# Side-chain recognition between a minibinder and SpaK

The target is the subtilin biosynthesis sensor protein SpaK from Eubacteriales.

Target sequence: MNFRTVDEFENFDFNEAHIGGIEVKSGHVFLYLDNVMISAKNSCNRDIREMRTNELVLKLQDGQITSFVKGGVKVYNADGVFQREIPDEIIPAEKYEETFEMLFDKYMLEAGIKKNDETAENIYEFEIEYEEFSYLLVVKAAHDVEEWDKFMNK

Starting binder: RDRRIVRLSGLVPPALLARAARVLRDVGPPLSLVILRSDDADGSDDAAFLAVLAEALRELRPGQRSSYAVPHPRTGRLRDIIVRSLVDN

The predicted pose of the binder on its target:
């Protein structure tokens, strides 16, 4: 990869990024993403404006998946009257790989980071669209590493 | 306090977004993520959708995430609201 940044997660916009894959490998969590926006504040971005890339690899170093949930839905009718609730579905660890395969070719709704100054560990949250539902993947890791080959115009 | 609205791009009509922002200003907790999905291109008759949004925001608690589905009254197509507290429990 021609470009690499560490701990610059907030200098990327992952909204509407395309999921090329998610895997746990060698104790790390990897996300393979297309259509990622790169802020002018990124240390590798030499342009004075936001740029775009495909085939970005996001590595969460020694990442521990602390939660993986298929979000439930409260269903209403067209008059705004509650009908029924579809509960949250907790994804057990033995089904992570199968579920990552289901998320291939899906889109990121939102990605966020919560920093903890006391532990030096970050919480990364990925809201991923799946039909009428969404999955929330939560990963604890000390560092994020971003790698990509080129900058493209938006 | 900062409130954050993260709109899913594409299908949310600007008029619906403006009315939803008004609800968020009047009701929402200080740190929340709100994602709205709607494919209603004409923006008609949003009352039920906005009422559910207001209820979702009033019921939101720290550490909580909830999703709501409200079909369009004329087309039957789904309109979705996802709310998540940015304040940990």
């Amino acid at each position: 990869m021609n470009f690499r940044t560490v701990d610059e997660f907030e200098n990327f916009d992952f909204n509407e990024a395309h999921i090329g894959g998610i895997e746990v490998k060698s104790g790390h969590v990897f996300l393979y993403l297309d259509n990622v926006m790169i802020s002018a504040k990124n240390s590798c971005n030499r342009d004075i404006r936001e740029m775009r890339t495909n085939e970005l690899v996001l590595k969460l170093q020694d990442g521990q998946i602390t939660s993986f949930v298929k979000g439930g839905v409260k269903v209403y009718n067209a008059d705004g009257v509650f009908q029924r609730e579809i509960p949250d579905e907790i994804i057990p660890a033995e089904k992570y790989e199968e579920t990552f395969e289901m998320l291939f070719d899906k889109y990121m709704l939102e990605a966020g980071i919560k920093k903890n100054d006391e532990t030096a560990e970050n919480i990364y949250e990925f809201e991923i669209e799946y039909e009428e539902f969404s999955y929330l993947l939560v990963v604890k890791a000390a560092h994020d590493v971003e790698e990509w080959d080129k900058f493209m115009n938006k | 306090r900062d409130r954050r609205i993260v709109r899913l791009s594409g299908l949310v009509p600007p008029a619906l977004l403006a009315r939803a922002a008004r609800v968020l200003r009047d009701v929402g907790p200080p740190l929340s993520l709100v994602i709205l999905r709607s494919d209603d291109a004409d923006g008609s008759d949003d009352a039920a959708f906005l009422a559910v949004l207001a209820e979702a925001l009033r019921e939101l608690r720290p550490g909580q995430r909830s999703s709501y589905a409200v079909p369009h009254p004329r087309t039957g197509r789904l309109r979705d609201i996802i709310v998540r507290s940015l304040v940990d429990n």

All structures and outcomes here are computed predictions, untested by experiment.

## 1. V52T and A69L

With V52T and A69L, the binder is less likely to bind, by the model, and the starting design remains the current lead. V52, in helix 2, originally rests against target Y76, while A69, in strand 3, forms backbone hydrogen bonds with target K74 and Y76. The mutant has no reliable pose. Threonine's polarity or leucine's bulk could disturb this region.

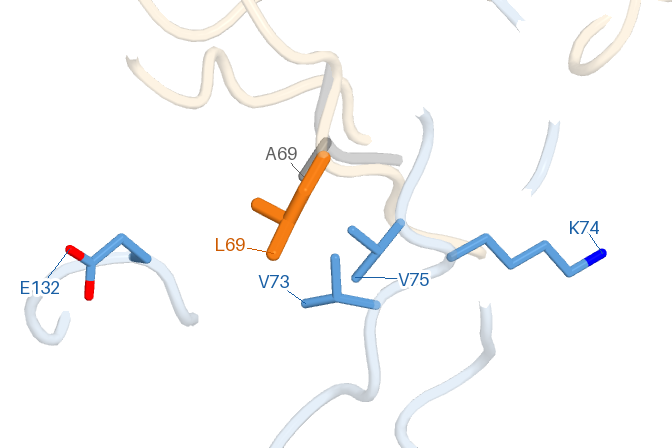
A69L overlaid on the earlier pose near target K74 and V75, with the old side chain gray, the new one orange and target residues blue. The close-ups each come from a single predicted structure, whose polar contacts are dashed; a bond that most other predictions lack is treated as absent in the text.

## 2. S9R, S67F and R84M

Combining S9R, S67F and R84M makes predicted binding less likely. In the current lead, which is retained, S9 in strand 1 grazes target E16, S67 in strand 3 touches target V73 and pairs with the K74 backbone, and R84 in strand 4 forms salt bridges with target E125 and E127. The mutant's placement is uncertain, but methionine cannot replace those charge pairs.

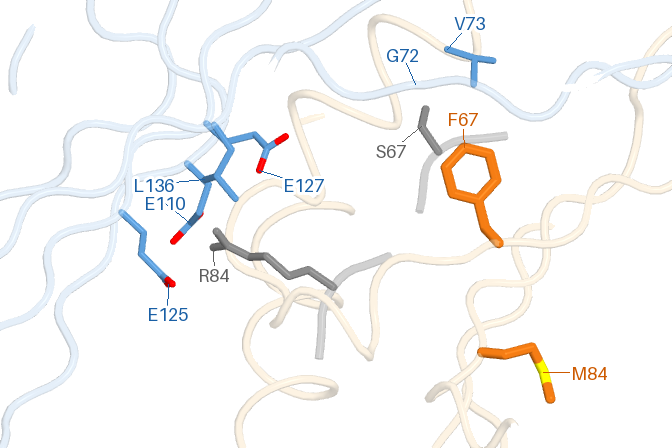
S67F and R84M on the earlier pose, with target V73, E125 and E127.

## 3. S9L and V70A

The model rates the S9L, V70A mutant less likely to bind, so neither substitution is kept. Leucine adds a nonpolar group near target E16, while alanine shortens a strand 3 side chain that lay against target Y76. Without a dependable pose, the contacts cannot show which matters.

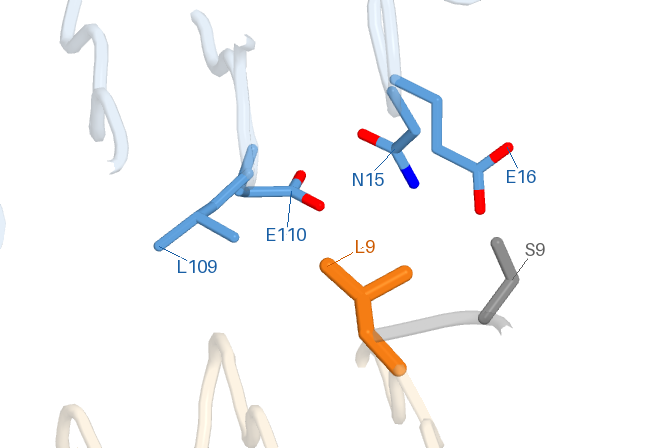
S9L superimposed on the earlier pose beside target E16 and L109.

## 4. A48H, H72V and R84D

A48H, H72V and R84D together lower the modelled likelihood of binding and are dropped. Beforehand, A48 in helix 2 meets target D79, and H72 in strand 3 brushes target A78. No trustworthy complex emerges. Aspartate at binder position 84 would face target E125 and E127, making repulsion a plausible contributor.

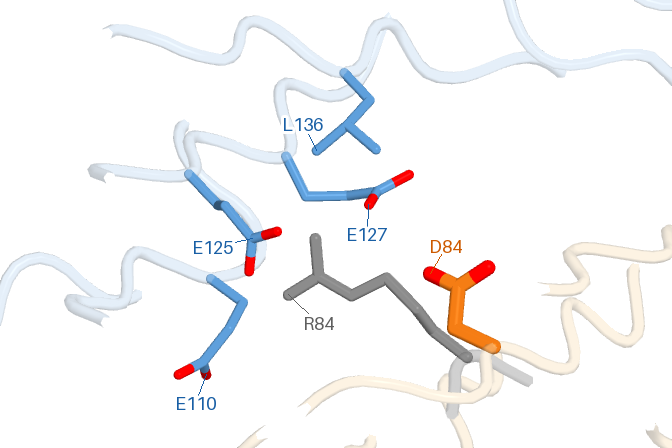
R84D placed on the earlier pose near target E125 and E127.

## 5. S67V and R84T

A mutant carrying S67V and R84T is predicted to be less likely to bind, leaving the current lead unchanged. Its contacts are unresolved. Valine would put a branched side chain beside target V73, and threonine lacks the charge that paired with target E125 and E127. Either could be costly.

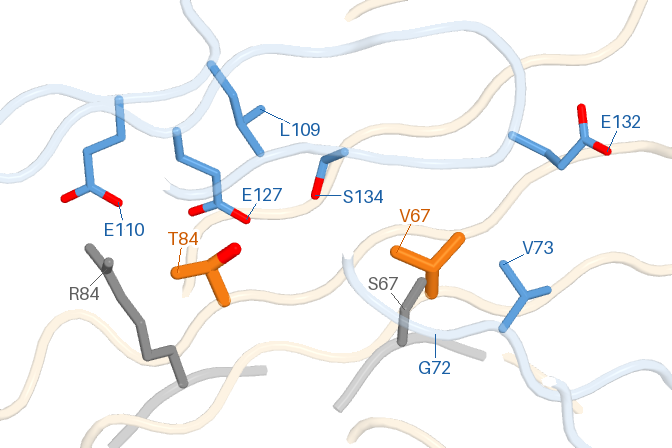
S67V and R84T with target V73, E110 and E127.

## 6. I35V and V70L

Binding is less likely, by the model, after I35V and V70L, and both are discarded. Binder I35, in strand 2, originally contacts target L109, as binder V70 does target Y76. The mutant cannot be placed with confidence. Since both substitutions stay hydrophobic, the difficulty may be one of shape.

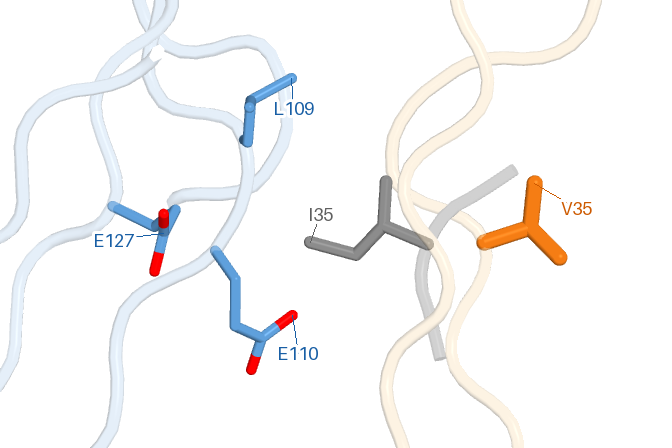
I35V overlaid on the earlier pose by target L109, E110 and E127.

## 7. S9F, A48P and Y68M

S9F, A48P and Y68M yield a mutant that the model finds more likely to bind, and it becomes the current lead. Where serine hardly reached target E16, F9 lies against E16, M108 and L109. Binder P48 preserves the contact with target D79, and nearby V52 adds one with target G80. M68, in strand 3, keeps target Y76 but loses K74. The phenyl ring's cover of nonpolar surface may explain the gain, though no substitution is tested alone.

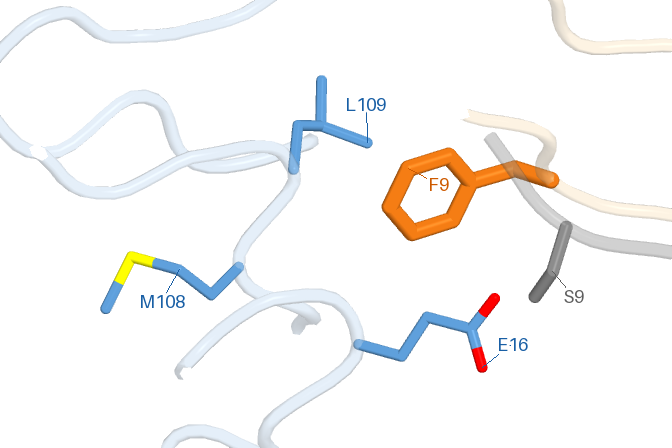
S9F beside target E16, M108 and L109.

## 8. L8V, F9D and V87I

Introducing L8V, F9D and V87I makes the design far less likely to bind in the prediction, so the current lead stands. Binder L8, in strand 1, and V87, in a loop, only skim target E16 and K114, respectively. The mutant has no credible pose, but F9D is a reasonable suspect: it removes the ring from target M108 and L109 and brings negative charge near E16.

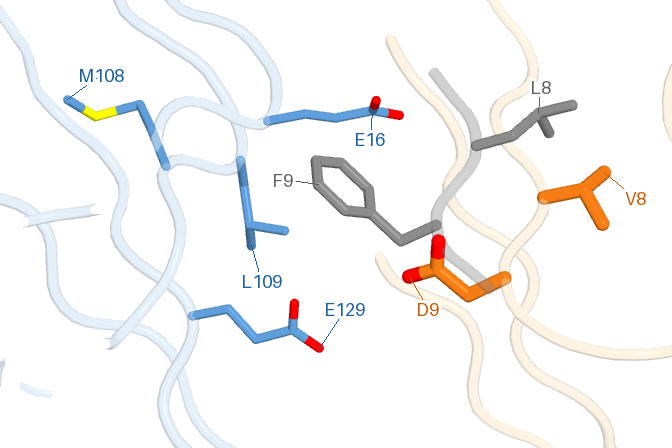
F9D and L8V with target E16, M108 and L109.

## 9. V52E, R65D and S67V

The computed likelihood of binding falls sharply with V52E, R65D and S67V, and none is retained. R65, in strand 3, had formed a salt bridge with target E127 and a hydrogen bond with S134. Although the new arrangement is uncertain, aspartate could repel E127, and binder E52 would press a charge against target Y76 and G80. S67V also alters a residue paired with the target's backbone.

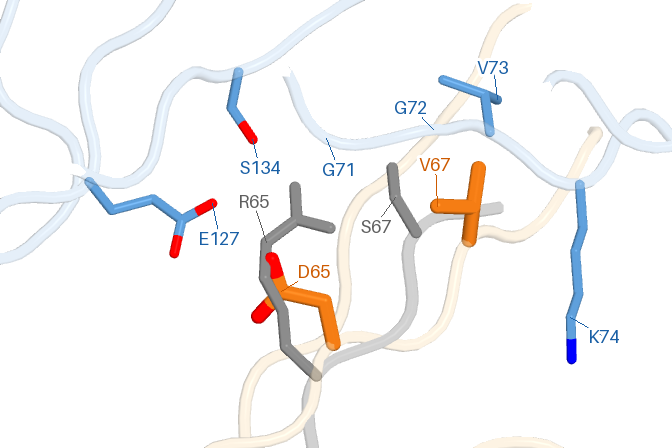
R65D and S67V on the earlier pose, near target K74, E127 and S134.

## 10. D80R

D80R alone makes the binder more likely to bind, by the model, and joins the current lead. The strand 4 aspartate scarcely met target E132. Arginine lies along target E129 and E132, forms a salt bridge with E129 and donates a hydrogen bond to the E131 backbone. Binder R37 loses its own bond to that backbone, and F9 leaves target M108. A long, positive side chain appears to suit this acidic patch enough to offset both losses.

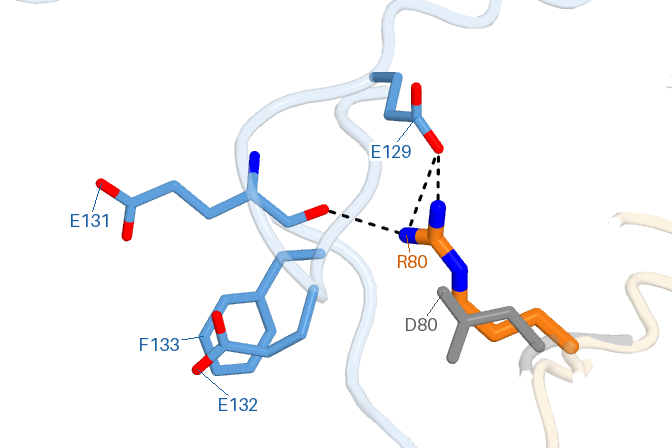
D80R among target E129, E131, E132 and F133.

## 11. L8A and M68Y

With L8A and M68Y, predicted binding becomes far more likely, and both are carried forward. A8, like leucine, makes only glancing contact with target E16. The restored Y68 spans target K74 and Y76, whereas methionine reached only Y76. Binder R80 exchanges its bond to target E131 for one to S134 and meets F133. Binder I82 takes over from R65 in packing against target E127, and V70 leaves target Y76. The broad tyrosine ring probably helps, although L8A may contribute.

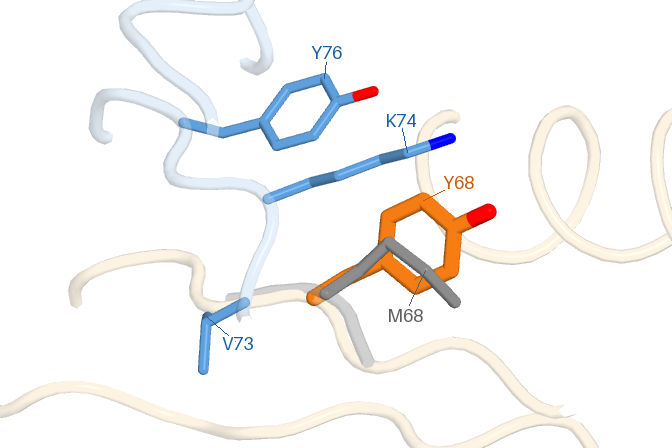
M68Y alongside target V73, K74 and Y76.

## 12. V52Q and P71Y

The V52Q, P71Y mutant is far less likely to bind, according to the model, and is set aside. In the current lead, V52 fits against target Y76 and G80, and P71, in strand 3, against target N77. No reliable pose remains. Both replacements are larger and more polar, so they may fit poorly around this target loop.

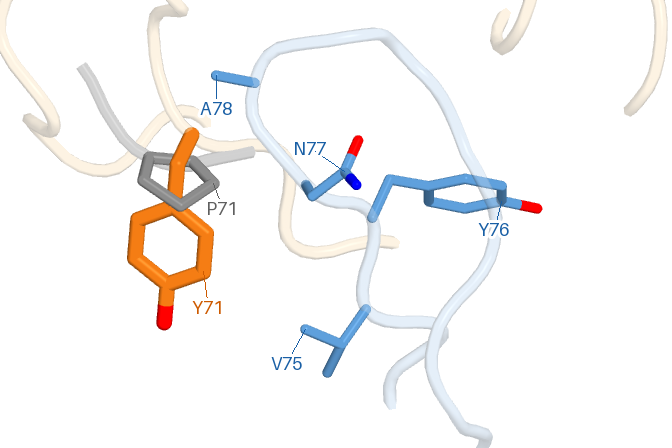
P71Y near target Y76, N77 and A78.

## 13. Y68E

Y68E by itself leaves the design far less likely to bind in the model, so tyrosine stays. Glutamate still touches target Y76 but loses K74, despite their opposite charges. Binder R65 and R80 also shed contacts, while V70 and R84 regain some. Methionine likewise missed K74, which suggests that this site rewards an aromatic face more than a complementary charge.

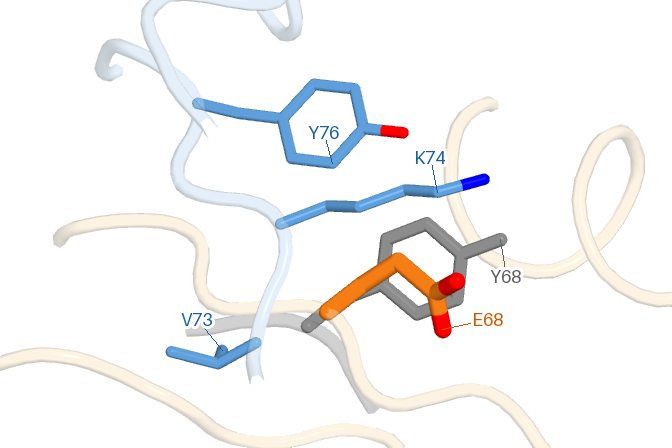
Y68E with target V73, K74 and Y76.

## 14. A69G and D88L

Pairing A69G with D88L makes modelled binding less likely, and the current lead holds. G69 keeps the backbone hydrogen bonds to target K74 and Y76. L88, in a binder loop, touches target K114 and I123 but forfeits aspartate's salt bridge to K114. Binder E59 also loses its salt bridge to target K74. Lost charge pairs or glycine's flexibility may outweigh the contacts gained by binder I35 and R84.

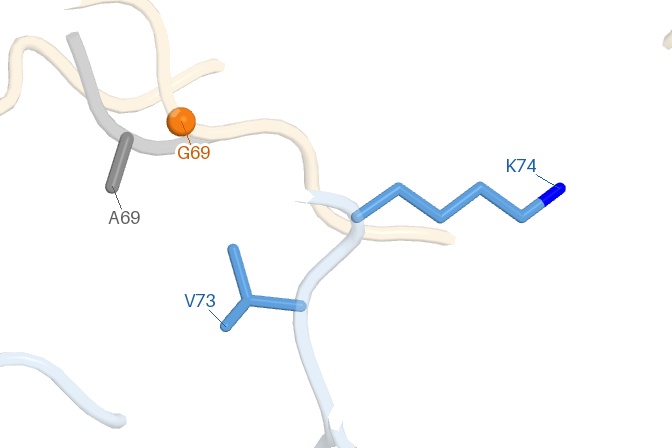
A69G beside target V73 and K74.

## 15. R37H

The single substitution R37H gives a binder that the model considers less likely to bind, and it is not adopted. In strand 2, arginine's packing and salt bridge with target E129 give way to a hydrogen bond. Binder D88 loses its salt bridge to target K114, although F9 gains contacts. Histidine, shorter and mostly neutral, seems a poorer partner for glutamate.

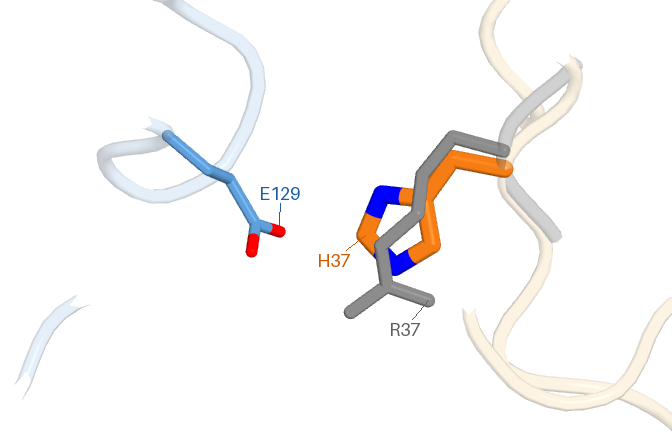
R37H with target E129.

## What SpaK wants from a binder

The best design overall is mutant 11, which differs from the start by L8A, S9F, A48P and D80R. By the model, it is far more likely to bind than the starting design.

Final binder: RDRRIVRAFGLVPPALLARAARVLRDVGPPLSLVILRSDDADGSDDAPFLAVLAEALRELRPGQRSSYAVPHPRTGRLRRIIVRSLVDN

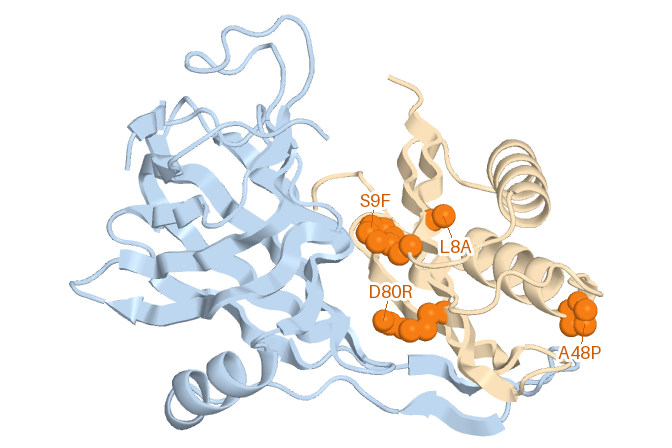
The final complex, with the target pale blue, the binder pale orange and side chains that differ from the start as orange spheres.

The predictions favor a binder strand that pairs through positions 67 and 69 with the backbone of target K74 and Y76, with tyrosine at 68 covering both residues. They also favor long, positive side chains facing the target's glutamates. Single substitutions support arginine at binder positions 37 and 80, near target E129, while support at 65 and 84, near target E127 and E125, comes from combined changes.

With the same caution, the predictions favor phenylalanine at binder position 9 against target L109, compact nonpolar residues at 48, 52 and 71, and aspartate at 88 opposite target K114. Glutamate at binder position 68 is strongly disfavored. Acidic residues at 9, 52, 65, 80 and 84 also look best avoided, as does histidine in place of R37.